Mutating a minibinder against a bacterial leucine-rich repeat domain-containing protein

Target: MERNEAYREAEQKIEAARRSGAKELDLSVRRGGYKTPKLTALPESLGQFTQLQSLNLTNNQLTTLPEWLGQLTQLQSLNLSTN

Starting binder: SKIVFDQSFRFPGAPSEKAREALNLFIRFYNDVQAARDGGSSALERVARSFVRDLKDLFGSIDAVRLGPPSFRVSYTDDDGNRYSSSFRVYDDQ

Structure prediction before any mutation:
């Protein structure tokens, strides 16, 4: 399932960060045990966040990255630990 | 298998076509590593060598390469002197 609760929460974080002009976005999953939903797909709206410089995706389940992620041409740091 | 990546791009002040190409190479590398994770260390080494070759084509040179279990590390420096590194670890029997 690609559009679980984590996906919907990520969409909300992306829009809020984009509207505020943020250059860093933290979509990592903190500790929370086995019940914390993890991302298996990135929201397509992230591809419009072209000013983003730092993206933290730690502790998710992203076994494939979409090609549109390359649209983030200002990205300086991408953390995919524990995926 | 767990795979850990850390890569930083440091291009002063502006987006560039080289930065975009490097990100695309990193994305493909990540996907290739994920697809090869069950193929053992030789499959992962082939993927890593392809990534190093693509980086050499893009930046003209590579400063250092370490391709050996349990970790893989590549370092390169662009024309502006910015140093990049990418690494990953595989938590498998080798």
């Amino acid at each position: 399932m690609e559009r679980n609760e984590a996906y919907r929460e990520a969409e909300q974080k992306i829009e809020a960060a984009r509207r505020s002009g943020a250059k860093e976005l933290d979509l990592s999953v903190r500790r929370g045990g086995y019940k914390t939903p993890k991302l298996t797909a990135l929201p397509e709206s992230l591809g419009q966040f072209t000013q983003l410089q730092s993206l933290n995706l730690t502790n998710n389940q992203l076994t494939t990255l979409p090609e549109w992620l390359g649209q983030l041409t200002q990205l300086q740091s991408l953390n995919l630990s524990t995926n | 298998s767990k795979i850990v990546f850390d890569q930083s791009f440091r291009f002063p002040g502006a987006p560039s076509e080289k930065a975009r190409e490097a990100l695309n190479l990193f994305i493909r590398f990540y996907n290739d590593v994920q697809a090869a994770r069950d193929g053992g260390s030789s499959a992962l080494e082939r993927v890593a060598r392809s990534f190093v070759r693509d980086l050499k084509d893009l930046f003209g040179s590579i400063d250092a390469v370490r391709l050996g279990p349990p970790s893989f590390r590549v370092s390169y420096t662009d024309d502006d002197g910015n140093r990049y590194s990418s690494s990953f670890r595989v938590y498998d029997d080798q």

All structures and outcomes here are computed by a model, so they are plausible predictions that no experiment has verified.

1. In the starting design, our first reference, I27 of the binder's first helix rests against target L69. What does I27W do? The variant is inferior by the score. W27 meets target E67 instead, and binder R20 loses contact with target T73. The indole is probably too bulky to sit where isoleucine does.

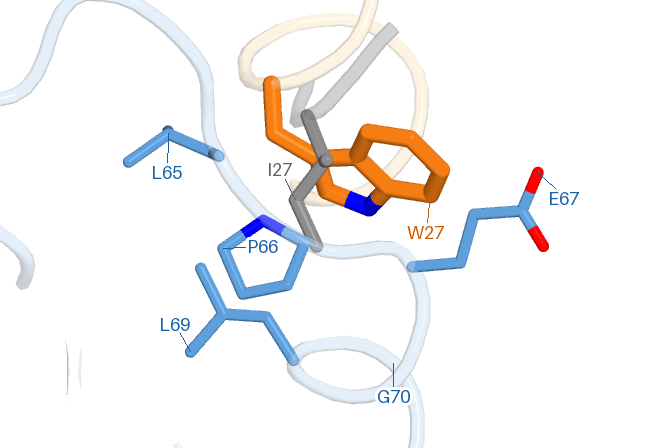
I27W near target L65, E67 and L69, with the old side chain gray, the new one orange and target residues blue. Throughout, dashed lines are the polar contacts of just the one model drawn; only those that persist from model to model count as bonds in the text.

2. On the same helix, L23 lies against target G70. How does L23A fare? Predicted binding is reduced. The binder adopts a different pose, with A23 against target L65. Glycine leaves room for a partner's side chain, and alanine may be too short to fill it.

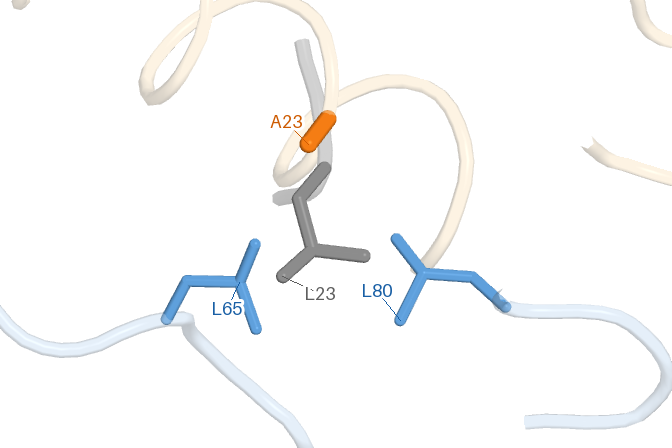
L23A near target L65 and L80, with the old binder superposed on the new pose.

3. Q7, on the binder's first strand, grazes target L78, while helix residue N24 grazes target G70. What follows from Q7M+N24R? This variant is superior by the score and becomes the reference. M7 forms a backbone-to-backbone hydrogen bond with target L80, R24 remains marginal, and binder Y30 gains nonpolar contact with target L62. Better strand pairing may explain the gain, but neither mutation can be credited alone.

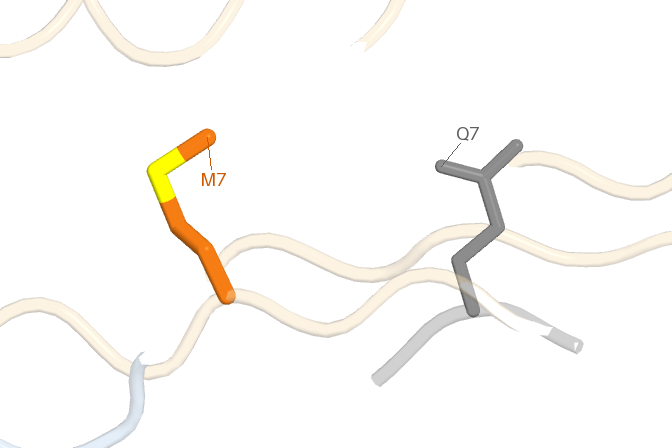
Q7M, with the old binder superposed on the new pose and no target residue near enough to draw.

4. P12, further along that strand, only brushes target Q76. Does P12K matter? Predicted binding improves, and K12 is carried forward. The lysine has no lasting target contact, but its neighbor F11 now leans on target Q76, while binder N31 loses some contact with target L65. Removing proline's backbone constraint may let the strand settle.

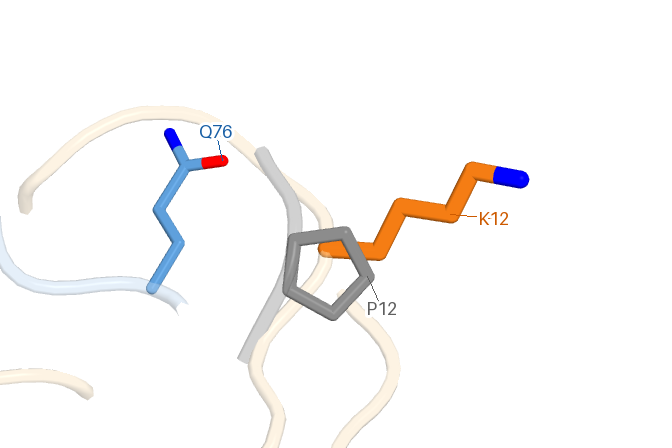
P12K beside target Q76.

5. Binder Y30 touches target L62, L65 and L80 and hydrogen-bonds to the L62 backbone. What happens when Y30F removes its hydroxyl? The variant is superior by the score and is the new reference. F30 keeps all three leucines and adds target N83. Along the binder strand, M7 gains hydrogen bonds to target S81 and S8 meets target N79, while F5 and D6 lose bonds to target N83 and T82. A wholly nonpolar ring seems to suit this leucine patch.

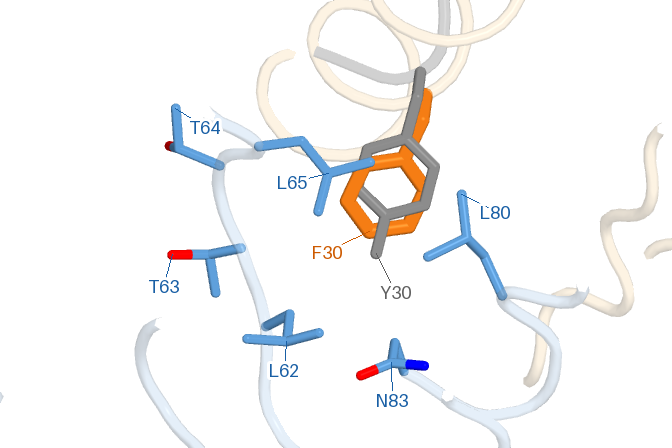
Y30F among target L62, L65, L80 and N83.

6. Binder helix residue R20 now makes only glancing contact with target G70 and T73. What is the effect of R20Q? Predicted binding is reduced. Q20 hydrogen-bonds to the G70 backbone and rests on T73, but the binder strand trades its M7 and S8 contacts at target S81 and N79 for bonds at T82 and N83. That distant rearrangement may outweigh the local gain.

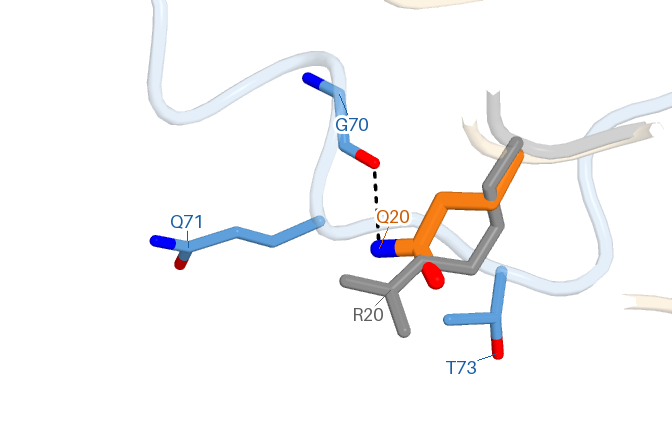
R20Q near target G70, Q71 and T73.

7. Binder D6 sits against target S81, and Y91, on the binder's fourth strand, skims target R31 and T82. How does D6N+Y91A compare? It is far inferior by the score. N6 keeps S81 and bonds to the T82 backbone, while A91 has no stable target contact. Binder M7 loses its bonds to S81, and V4 leaves T82. Disturbed strand pairing is a possible cause, though the two mutations cannot be separated.

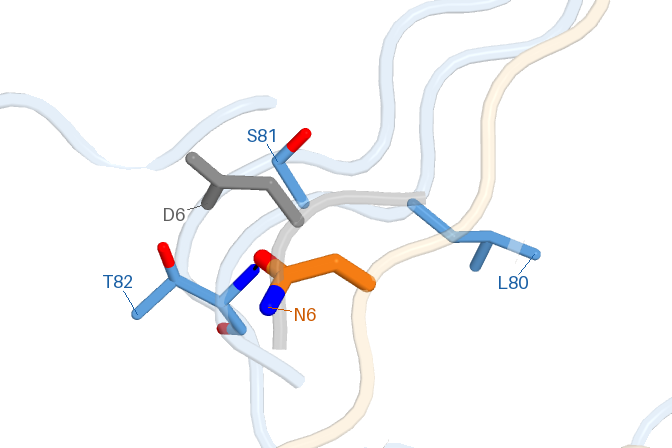
D6N near target L80, S81 and T82.

8. Binder M7 hydrogen-bonds through its backbone to target L80 and S81. Threonine is common in strands, so what does M7T do? Predicted binding falls sharply. T7 retains only the L80 bond, and binder S8, F30 and Q34 each lose a contact. Methionine's long nonpolar side chain may help position the strand in a way that polar threonine, and perhaps the original glutamine, cannot.

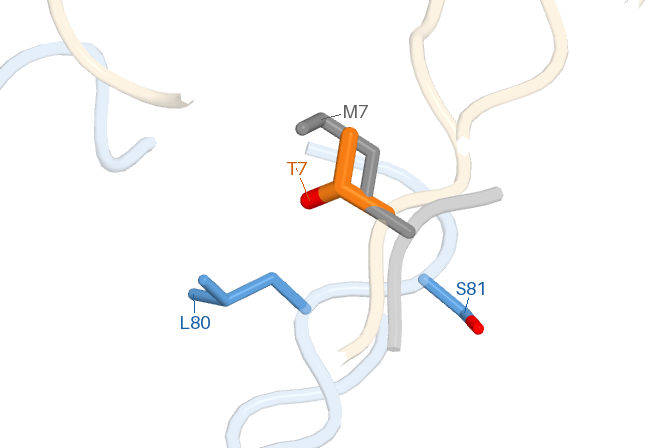
M7T beside target L80 and S81.

9. In the loop after the binder's first strand, the G13 backbone bonds to target Q76 and P15 touches target Q74. What comes of G13H+P15Y? The score ranks this variant as far inferior. Y15 still reaches Q74, but H13 has no lasting contact and binder M7 loses one bond to target S81. Glycine and proline have unusual backbone preferences, so either replacement could distort the loop.

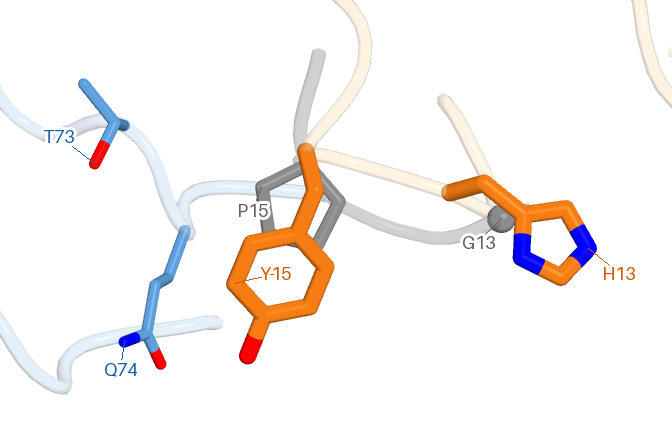
G13H+P15Y near target T73 and Q74.

10. Binder Y91 lies just within reach of target R31 and T82. What does Y91R bring? Predicted binding is essentially unchanged, and the reference keeps tyrosine. R91 hydrogen-bonds to T82, and binder F5 and D6 gain bonds nearby, but binder F26 loses target L80. These changes may offset one another, and an aromatic ring appears unnecessary at 91.

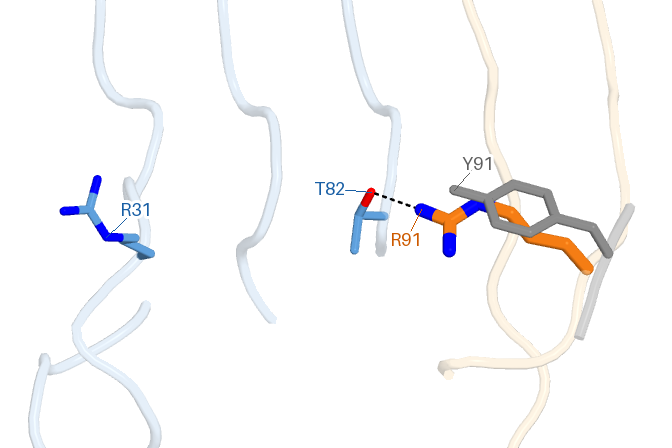
Y91R near target R31 and T82.

11. Binder F30 contacts target L62, L65, L80 and N83. How does F30K perform? Predicted binding is greatly reduced. K30 bonds to the backbones of target L62 and T63 and still touches L65 and L80, but the binder strand loses contacts at F5, M7 and S8. The new bonds probably cannot repay the cost of placing a charge among leucines.

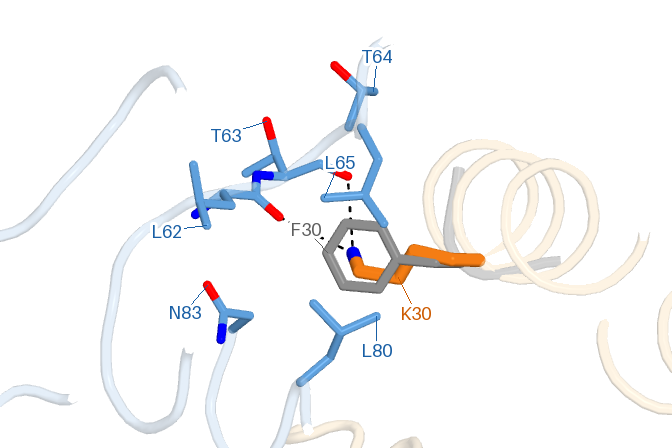
F30K among target L62, T63, L65 and L80.

12. Binder L23 now touches target G70 and L75, while R37, later in the helix, grazes target N83. What results from L23I+R37K? The variant is far inferior by the score. I23 keeps L75 but loses G70, K37 makes no steady contact, and binder M7, F30 and N31 each lose an interaction. Together with L23A, this suggests that leucine's shape matters, although R37K may contribute.

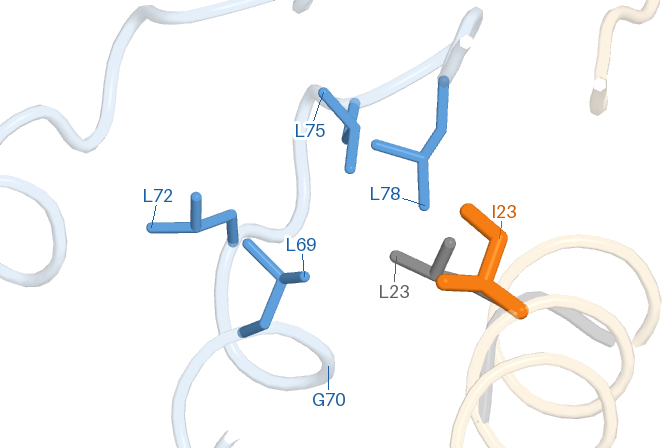
L23I near target G70, L75 and L78.

13. Binder F5 pairs backbone to backbone with target T82, which binder Y91 touches lightly along with target R31. What about F5E+Y91N? Predicted binding is reduced. E5 only brushes target S81 and T82, and N91 has no persistent contact. Binder V4 takes over the T82 bond, while D6 and S8 lose their partners. The strand appears to slip, and either mutation could be responsible.

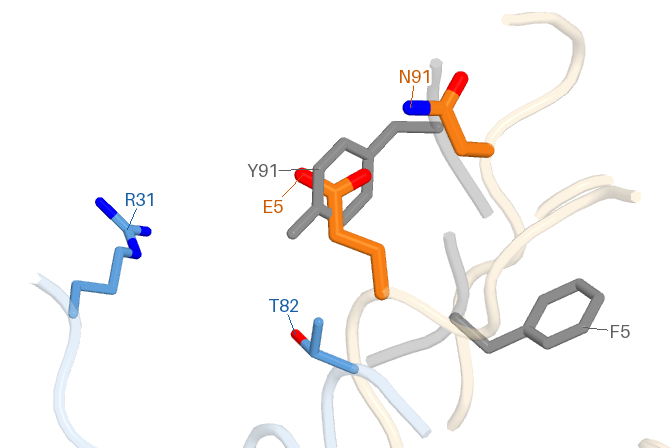
F5E+Y91N near target R31 and T82.

14. Binder F30 sits among target L62, L65, L80 and N83, with binder R37 at the fringe of N83. How does F30Y+R37L rank? It is far inferior by the score. Y30 regains its bond to the L62 backbone but loses nonpolar contact with L62 and N83, and L37 has no stable partner. The M7 and S8 contacts gained in variant 5 disappear. This fits a preference for phenylalanine, though R37L may add to the loss.

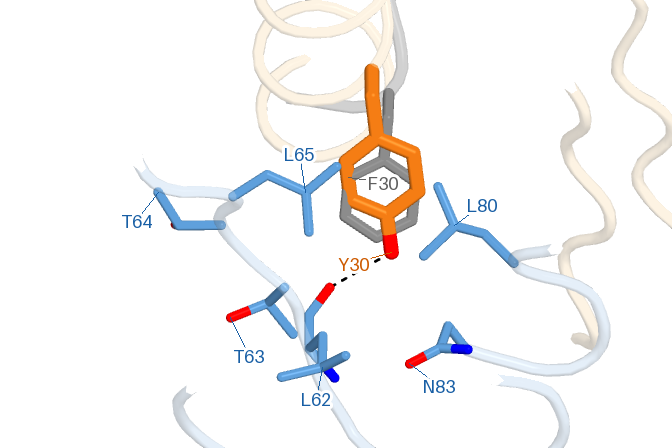
F30Y among target L62, L65, L80 and N83.

15. R10, on the binder's first strand, makes faint contact with target Q76 and S77. Does R10H make a difference? Predicted binding stays about the same, so R10 remains. H10 hydrogen-bonds to S77, with no other contacts changing. A bond that competes with water may offer little net benefit.

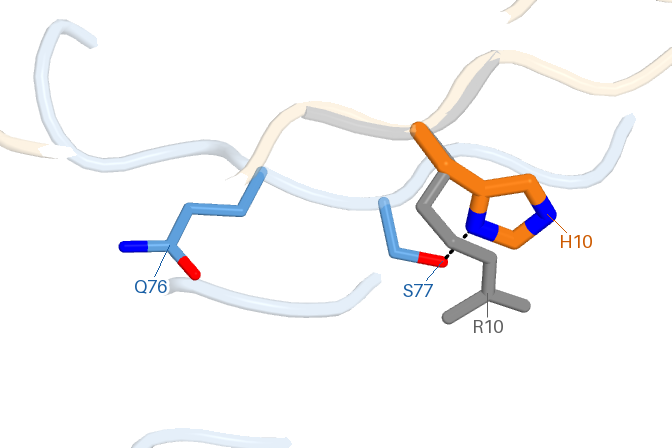
R10H beside target Q76 and S77.

16. Binder F5 holds target T82 through a backbone hydrogen bond. What happens with F5Q? Predicted binding drops steeply. Q5 keeps that bond, so the contacts do not explain the result. The ring may support the binder's own fold, which would also fit the loss with F5E+Y91N.

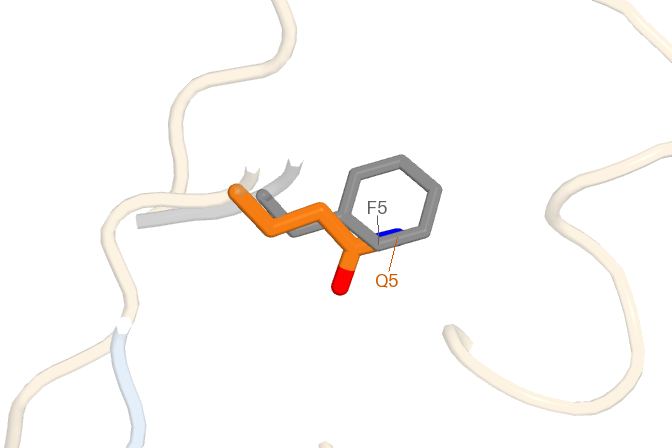
F5Q, with no target residue near enough to draw.

The best design carries Q7M+P12K+N24R+Y30F. It is far superior to the start by the score, and its interface is predicted with confidence.

Final binder: SKIVFDMSFRFKGAPSEKAREALRLFIRFFNDVQAARDGGSSALERVARSFVRDLKDLFGSIDAVRLGPPSFRVSYTDDDGNRYSSSFRVYDDQ

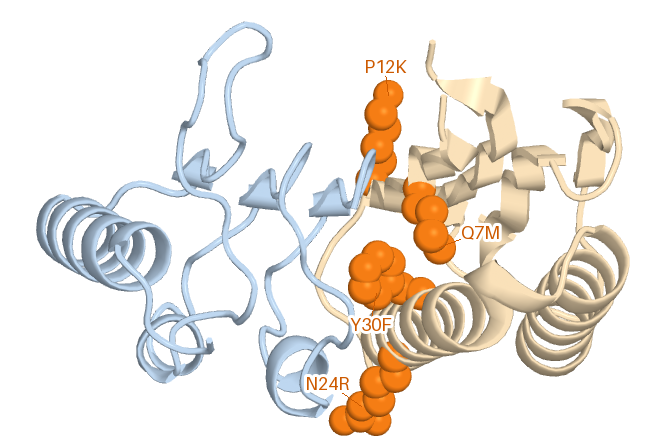
The final complex, with the target pale blue, the binder pale orange and the mutated side chains as orange spheres.

The predictions favor a binder that pairs a strand with target residues Q76 to T82, through the backbones of binder positions 5, 7, 9 and 11. Phenylalanine is preferred at 5 and methionine at 7, and polar replacements fare poorly at both. Lysine does better than proline at 12, while the loop is best left with G13 and P15.

They also favor a helix that covers the target's leucines with well-fitted nonpolar side chains. Binder L23 meets target G70 and L75, F26 meets L78 and L80, I27 meets L65 and L69, and F30 meets L62, L65 and L80. Beside these, binder N31 and Q34 supply polar groups that bond to the target backbone.

The changes to avoid, on these predictions, are a shorter side chain or possibly isoleucine at 23, tryptophan at 27, a hydroxyl or charge at 30, and glutamine in place of R20. An added hydrogen bond is not enough in itself: those at 10 and 91 leave predicted binding unchanged, and those at 20 and 30 accompany losses along the paired strand.